# Side-chain substitutions in a minibinder against HisH

The binder covered a surface of strands, loops and helices, rich in basic and aromatic side chains, on the imidazole glycerol phosphate synthase subunit HisH from Thermoproteaceae. It had 83 residues and faced the target with helices 2 and 3. All structures and effects described here came from computation, and none was measured experimentally.

Target sequence: MIVGVVDYTVGNIGSVLTALKRAGAVPVVVKGVEEAGRVDAVVLPGVGTYEAAYALARQFKEVVLEKPTLAICLGMQLLFESSEEGGGQGLGVFKGRVERIKARKVPNIGWRYTHVVKNSEIIAEGYYYYLHSYGVRWGENEAYTAYIKLEEKYVAAVERGHIIGVQFHPERSGRTGLELIKRFLAVAKR

Starting binder: HRRIRRVRPDMTEPEKLLVLAANLIEEYEAVRDRDPAEADEIEKQANEILLQLGDASMESPDFTDEDYRRRYALAERLDKARQ

The two are predicted to dock like this:
Amino acid sequence: MIVGVVDYTVGNIGSVLTALKRAGAVPVVVKGVEEAGRVDAVVLPGVGTYEAAYALARQFKEVVLEKPTLAICLGMQLLFESSEEGGGQGLGVFKGRVERIKARKVPNIGWRYTHVVKNSEIIAEGYYYYLHSYGVRWGENEAYTAYIKLEEKYVAAVERGHIIGVQFHPERSGRTGLELIKRFLAVAKR
Amino acid sequence: HRRIRRVRPDMTEPEKLLVLAANLIEEYEAVRDRDPAEADEIEKQANEILLQLGDASMESPDFTDEDYRRRYALAERLDKARQ
């Protein structure tokens, strides 16, 4: 399975490439829509600034809607309607607004237990690695699959069909994260 | 009666990192109420070691099932200590 990792900035996509290869995929770096059209699945990584990532990611909206997609951290946030980070618009795949999290310590750094509220073939409960200053407040929404509890609950995962977004970094979360990536690939292969 | 485990040269890299993380988490638990600034620095160091373990589990064939369980338990312990 060929998986395109969107390269919208000079960043640390090495961990994503390594985790995809470990999970049994053939990762390739893609920078344009034509390249993304030829892959079996797409990953939106979570590095760079919101403004830079949005500028590139908006070109990929149709690909995201048509192909299996895993969006990580900043990549998940781009799928929402808007973000306080950079005053930016989002791709609007999921309802919700990205805002600066309310917590005693910002950014939220470290492992948090992720609570799953819907049956999912991909997202499982467990400890995952988080590093973020912005998030989406938890609420009733068909697409909201999982949350973390800081001072308030924040969306940890969203899911609609073949489009999966996670606030955490599965590529940095050890076996728990690797198994999530494997399940994503298995579902995408169907 | 806390016991600080020592890292030995004959340990594997995962074993060394697990010992370091365990010692840091015990230190965090000991100081977190008395010195929040020191506790924050220790937590940062513990998170960095746990992250190295996560990366090693993706890269290294030497990572055993027991190493996975130990890292997971340490992550849980640190999270619970933060409340």

Each design was made from, and compared with, the current lead, initially the starting binder.

## Design 1: D40V

Binder Asp40, in helix 2, formed a salt bridge with target Lys105. Predicted binding after D40V was worse than that of the current lead, and the substitution was dropped. Valine only grazed the lysine. Binder Arg71 gained a hydrogen bond to the target's Ser173 backbone, which apparently did not make up for the lost charge pair.

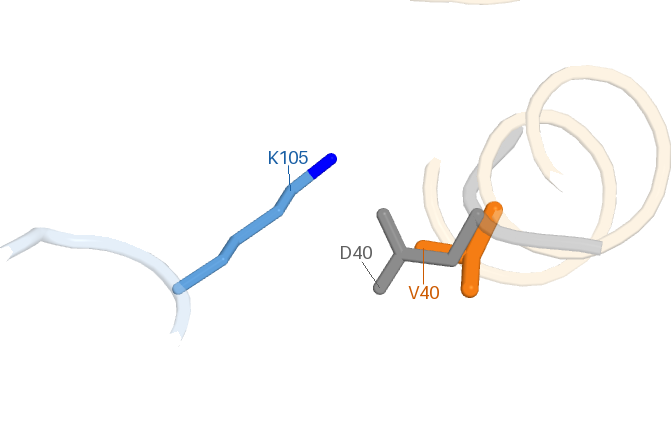
D40V beside target Lys105, with the old side chain gray, the new one orange and the target blue. Only one of the repeated predictions is pictured each time, with dashes for its possible hydrogen bonds; the text goes by what most predictions agree on, which may be fewer bonds.

## Design 2: L50E and A75W

Binder Leu50 (helix 2) and Ala75 (helix 3) both rested against target Trp111. In the model, L50E with A75W appeared highly detrimental to binding, and both were discarded. No reliable complex emerged. A charge beside the indole ring, or crowding by a bulky tryptophan, could have been responsible.

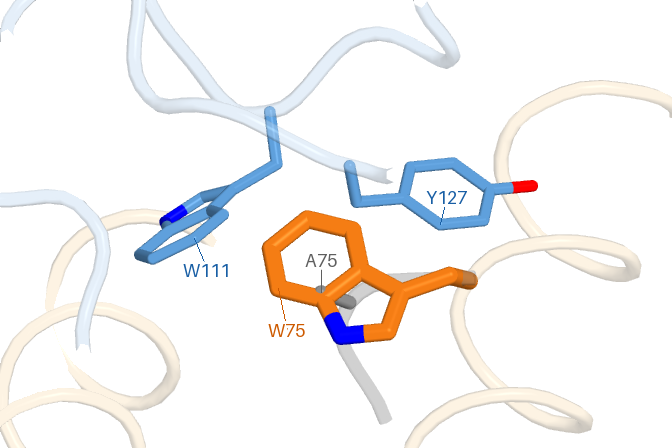
A75W with target Trp111 and Tyr127.

## Design 3: M58L and E59A

In binder helix 2, Met58 lay against target Ala19, Glu171, Gly174 and Leu178, while Glu59 brushed Thr18. Following M58L and E59A, the binder was predicted to bind about as strongly as before, and neither was kept. Leucine still met Gly174 and Leu178, and its backbone hydrogen-bonded to Arg22, which Ala59 skimmed. Binder Tyr68 gained a hydrogen bond to target Thr176. Gains and losses may have balanced.

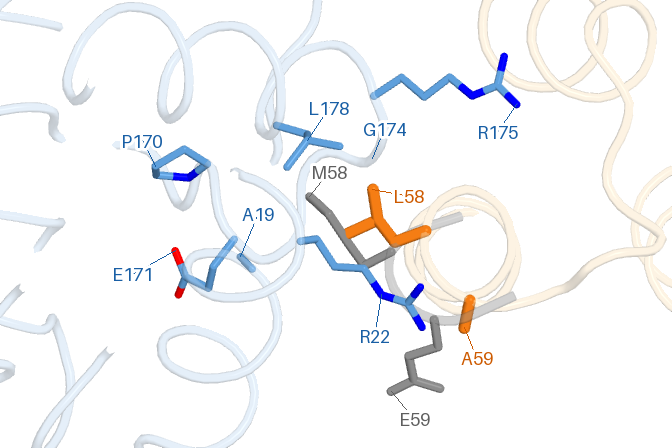
M58L and E59A near target Ala19, Arg22, Gly174 and Leu178.

## Design 4: L51V

Binder Leu51, in helix 2, contacted target Tyr129 and Arg172. With L51V, computed binding went down, so leucine stayed. Valine retained the Tyr129 contact but was probably too short to reach Arg172.

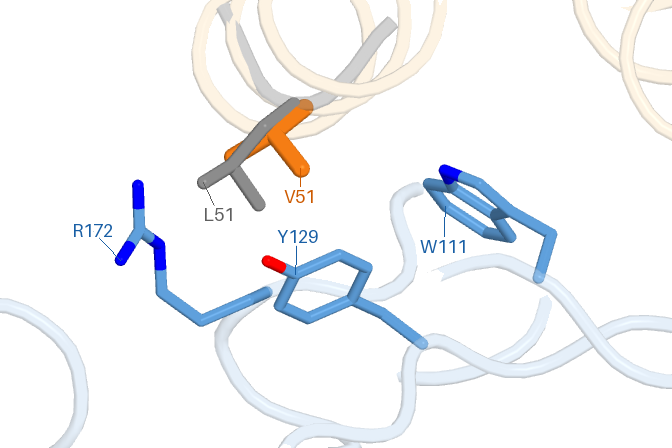
L51V with target Trp111, Tyr129 and Arg172.

## Design 5: N47M

Binder Asn47, in helix 2, lay just within reach of target Ile109, Gly110 and Trp111. Predicted binding after N47M was far worse than that of the current lead, which was retained. The binder could not be placed with confidence. Methionine may be ill-suited to facing polar backbone groups, although asparagine's faint contacts did not explain so large an effect.

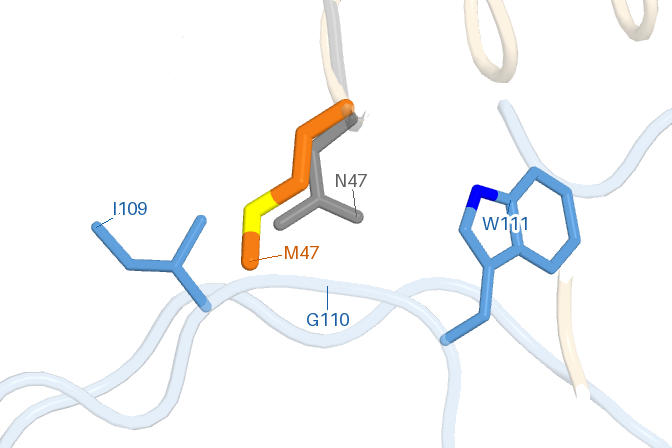
N47M with target Ile109, Gly110 and Trp111.

## Design 6: N47H and D65S

N47H altered the same lightly engaged binder position, and D65S removed a salt bridge from helix 3 to target Arg175. The pair appeared strongly detrimental to predicted binding and was rejected. The binding mode was left uncertain. Either a rigid ring near the target backbone or the lost charge might have been the cause.

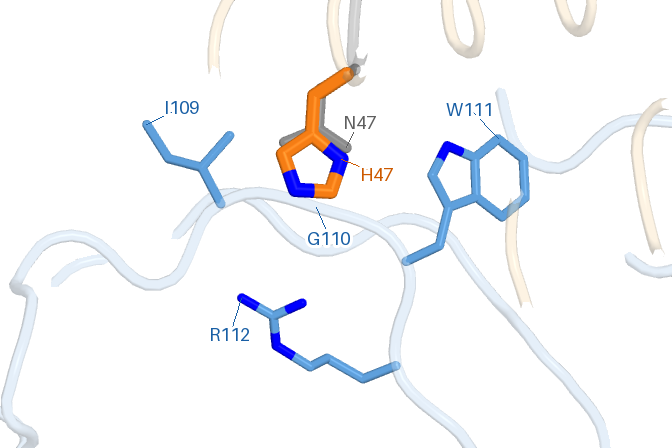
N47H with target Ile109, Gly110, Trp111 and Arg112.

## Design 7: D40K and L50H

Binder Asp40 paired with target Lys105, and Leu50 leaned on Trp111. Following D40K and L50H, the binder was expected to bind much more weakly, and the lead was unchanged. No dependable pose was obtained. Lysine facing lysine would be repulsive, and histidine is a more polar neighbor for tryptophan, but these effects were not separated.

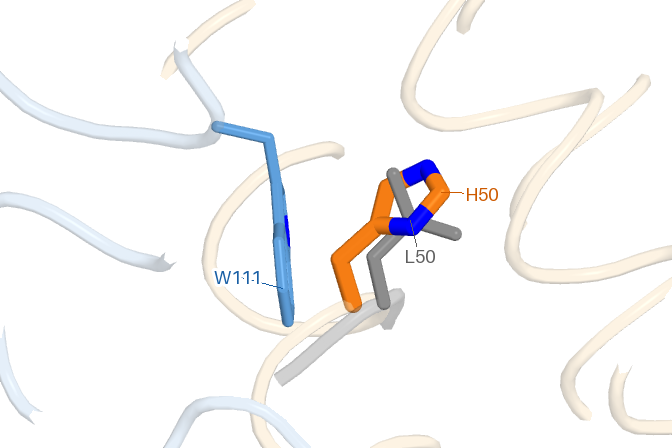
L50H beside target Trp111.

## Design 8: M58I and R71M

Binder Met58 occupied the patch around target Gly174 and Leu178, while Arg71, in helix 3, grazed Trp111 and Ser173. With M58I and R71M, modelled binding went up, and this design became the current lead.

Isoleucine nestled against Arg22, Gly174 and Leu178, with a backbone hydrogen bond to Arg22; Met71 only brushed Trp111. Binder Ser57 gained a hydrogen bond to the target's Arg175 backbone, and binder Tyr68 bonded to the backbone and side chain of Thr176. A compact branched residue may have seated the helix better, or removing a positive charge may have suited this basic surface.

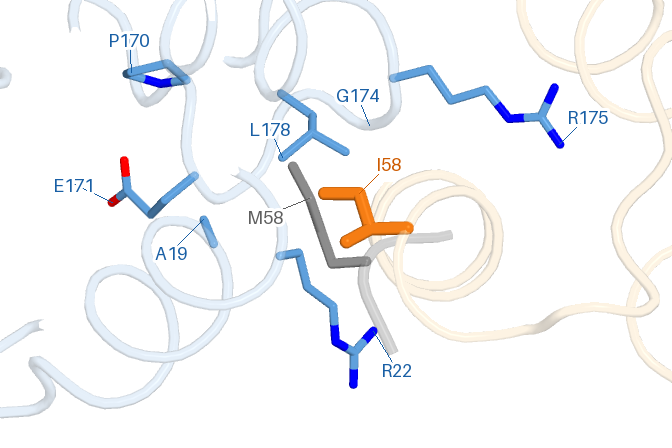
M58I among target Ala19, Arg22, Gly174 and Leu178.

## Design 9: E43Y and I58Y

Binder Glu43, in helix 2, formed a salt bridge with target Lys105, and Ile58 met Arg22, Gly174 and Leu178. Predicted binding after E43Y and I58Y fell far below that of the current lead, so neither was adopted.

Tyr43 hydrogen-bonded to the target's Ile109 backbone. Tyr58 kept isoleucine's contacts and added bonds to the backbone of Pro170, Gly174 and Leu178. However, the salt bridge disappeared, as did the bonds from binder Arg82 to the target's Ile109 and Trp111 backbone. These losses may have outweighed the additions.

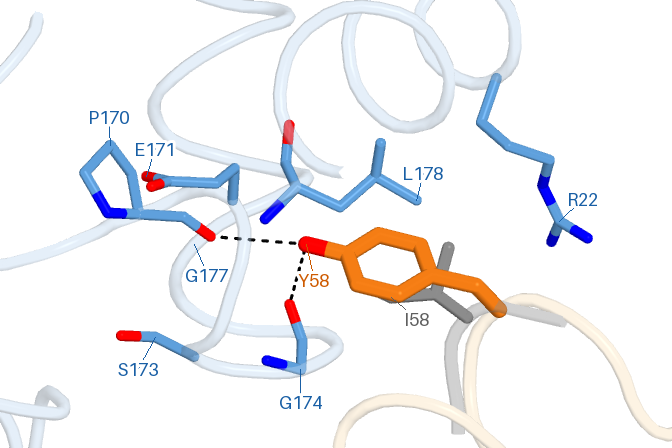
I58Y with target Arg22, Pro170, Gly174 and Leu178.

## Design 10: I58R and M71W

Binder Ile58 sat against target Arg22, Gly174 and Leu178, and Met71 was marginally in touch with Trp111. I58R with M71W appeared very detrimental to computed binding, and both were set aside.

Arg58 still met Gly174 and Leu178 and hydrogen-bonded to the Glu171 backbone, but left Arg22. Trp71 pressed against Trp111, while binder Tyr68 lost its bond to the target's Thr176 backbone. Added positive charge among target arginines, or added bulk at either position, was a plausible cause.

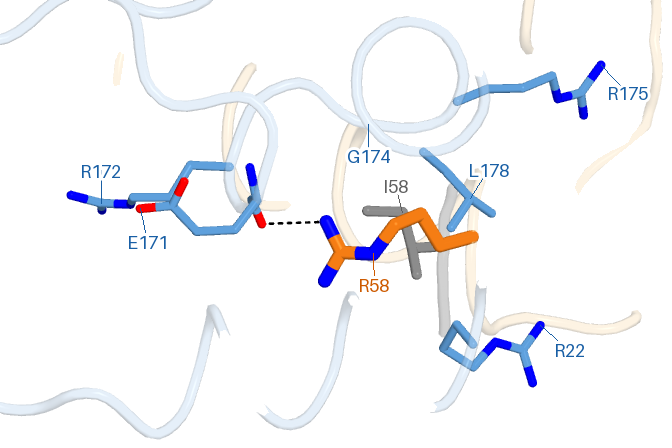
I58R with target Arg22, Glu171, Gly174 and Leu178.

## Design 11: E59N and E76S

Binder Glu59 skimmed target Thr18 and Arg22, and Glu76, in helix 3, lay against Tyr127. Following E59N and E76S, the binder was predicted to bind about as strongly as before, and the lead stood. Asn59 remained peripheral, while Ser76 kept the Tyr127 contact and added a hydrogen bond to it. Neither acidic side chain seemed essential.

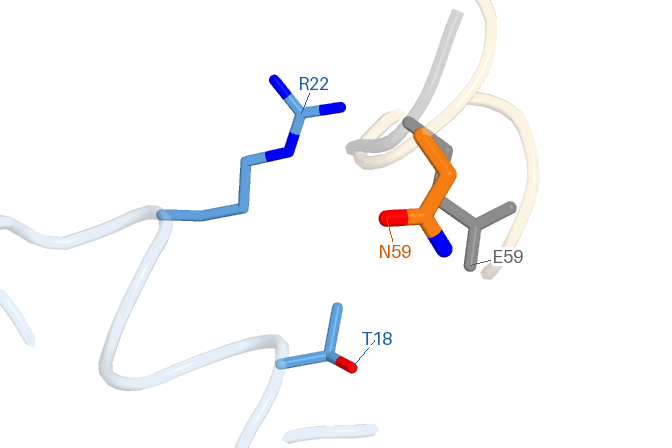
E59N with target Thr18 and Arg22.

## Design 12: N47Q and Y68F

Binder Asn47 scarcely reached target Ile109 to Trp111, whereas Tyr68, in helix 3, rested on Arg175 and hydrogen-bonded to Thr176. With N47Q and Y68F, predicted binding went up, and both were carried forward.

Gln47 contacted Gly110 and hydrogen-bonded to the Trp111 backbone. Phe68 stayed on Arg175 without the Thr176 bonds. Glutamine offers asparagine's amide on a longer arm, which could explain why it was accommodated where methionine and histidine apparently were not. Its contribution was not isolated from that of Y68F.

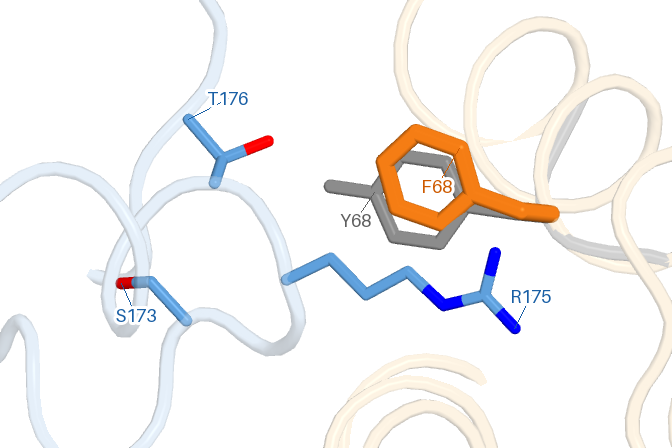
Y68F with target Ser173, Arg175 and Thr176.

## Design 13: D79Q

Binder Asp79, in helix 3, formed a salt bridge with target Arg112 and touched Tyr127. Predicted binding after D79Q was better than that of the current lead, which this design replaced.

Gln79 lay along Arg112 and hydrogen-bonded to it and to the Ile109 backbone. Binder Gln47 shifted from Gly110 to Ile109, bonding to its backbone, and the backbone of binder Leu50 bonded to Trp111. Binder Asp40 lost a salt bridge with target Arg104 and some close contact with Lys105. The longer amide, both donor and acceptor, probably matched this backbone better than a short carboxylate.

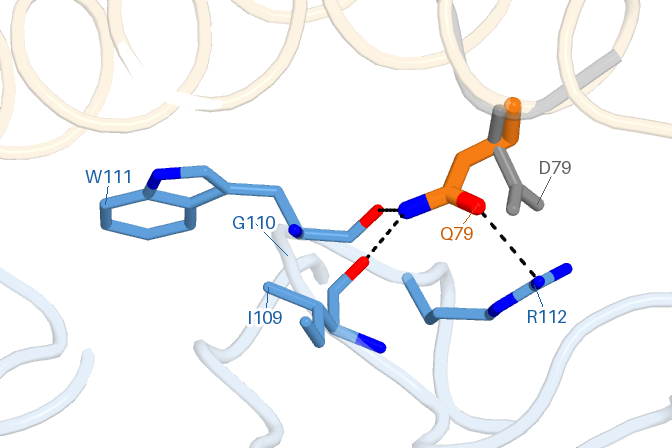
D79Q with target Ile109, Gly110, Trp111 and Arg112, with the old binder laid onto the new pose.

## Design 14: L50T and L51F

Binder Leu50 hydrogen-bonded through its backbone to target Trp111, and Leu51 contacted Tyr129 and Arg172. L50T with L51F appeared severely detrimental to modelled binding, and both leucines were kept. The new residues preserved those contacts, but binder Tyr72 came away from Trp111. Altered side-chain shapes may have disturbed the fit, although the contacts explained little of the drop.

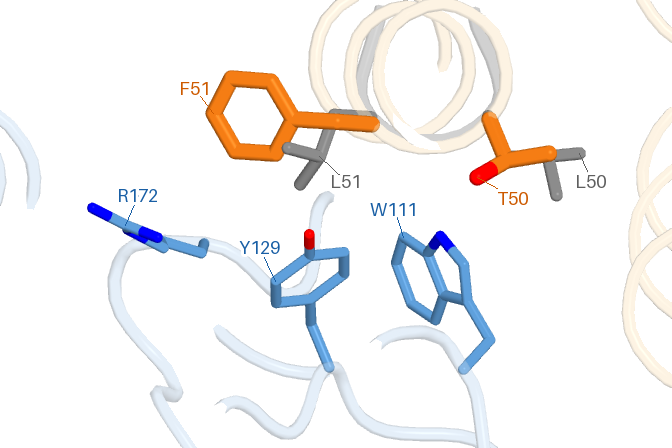
L50T and L51F with target Trp111, Tyr129 and Arg172.

## Design 15: S57E and Y72I

Binder Ser57, in helix 2, exchanged backbone hydrogen bonds with target Arg175. Tyr72, in helix 3, touched Trp111 and Tyr127 and hydrogen-bonded to Thr176. Following S57E and Y72I, the binder was expected to bind far more weakly, and neither was retained. The model gave no trustworthy arrangement. Glutamate may have been too large for serine's place, and isoleucine lacks tyrosine's reach and hydroxyl.

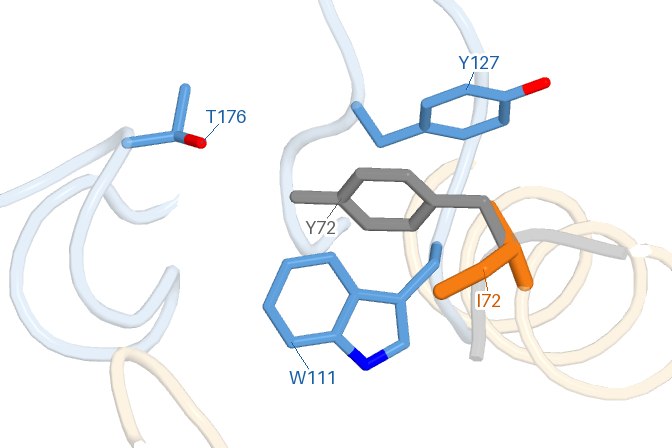
Y72I with target Trp111, Tyr127 and Thr176, with the variant laid onto the earlier design's pose.

## Design 16: R82F

Binder Arg82, in helix 3, touched target Lys105 and hydrogen-bonded to the Pro107 backbone, close to the like charges of Lys105 and Arg112. With R82F, predicted binding went down sharply, so arginine remained.

Phenylalanine contacted Arg104, Lys105 and Arg112 but could not form the hydrogen bond. Binder Asp40 switched its salt bridge from Lys105 to Arg104, and binder Gln47 slid from Ile109 back to Gly110 and Trp111. Anchoring the loop backbone apparently mattered more than relieving repulsion.

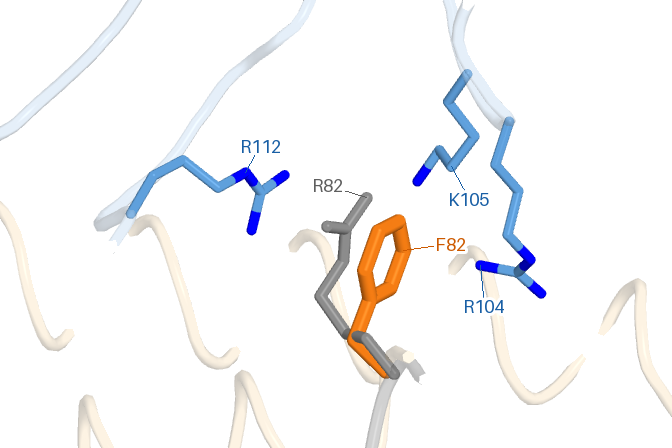
R82F with target Arg104, Lys105 and Arg112, with the old binder laid onto the new pose.

## The final binder and the target's preferences

Design 13 was the best overall, carrying N47Q, M58I, Y68F, R71M and D79Q. Its predicted binding was far better than that of the starting binder, and its interface was modelled with confidence.

Final binder: HRRIRRVRPDMTEPEKLLVLAANLIEEYEAVRDRDPAEADEIEKQAQEILLQLGDASIESPDFTDEDFRRMYALAERLQKARQ

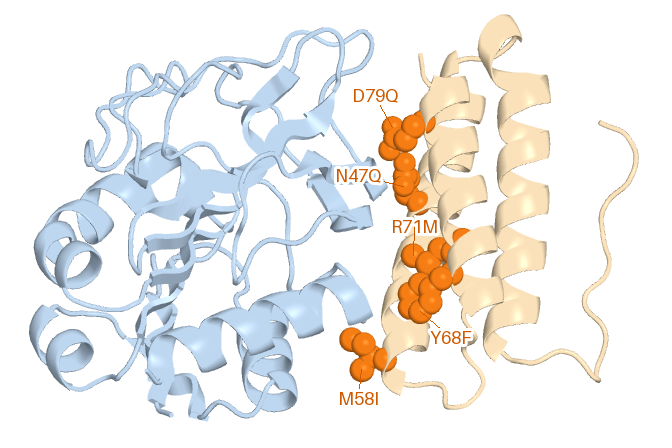
The final complex, with the target pale blue, the binder pale orange and side chains differing from the start as orange spheres.

The predictions favored acidic residues at binder positions 40 and 43, facing target Lys105, and hydrogen-bonding side chains for the backbone from Pro107 to Trp111: glutamine at 47 and 79, and arginine at 82. Around target Trp111, Tyr127 and Tyr129, they favored binder Leu50, Leu51, Met71, Tyr72 and Ala75. Near target Gly174, Arg175 and Leu178, they favored a small polar residue at 57, a medium aliphatic one at 58 and an aromatic ring at 68. Binder positions 59 and 76 seemed tolerant.

Single substitutions argued against removing the charge at 40, placing methionine at 47, shortening Leu51 or exchanging Arg82 for phenylalanine. Paired substitutions, which left individual effects uncertain, cautioned against polar residues at 50, bulky ones at 58 or 75, and added positive charge facing this basic surface.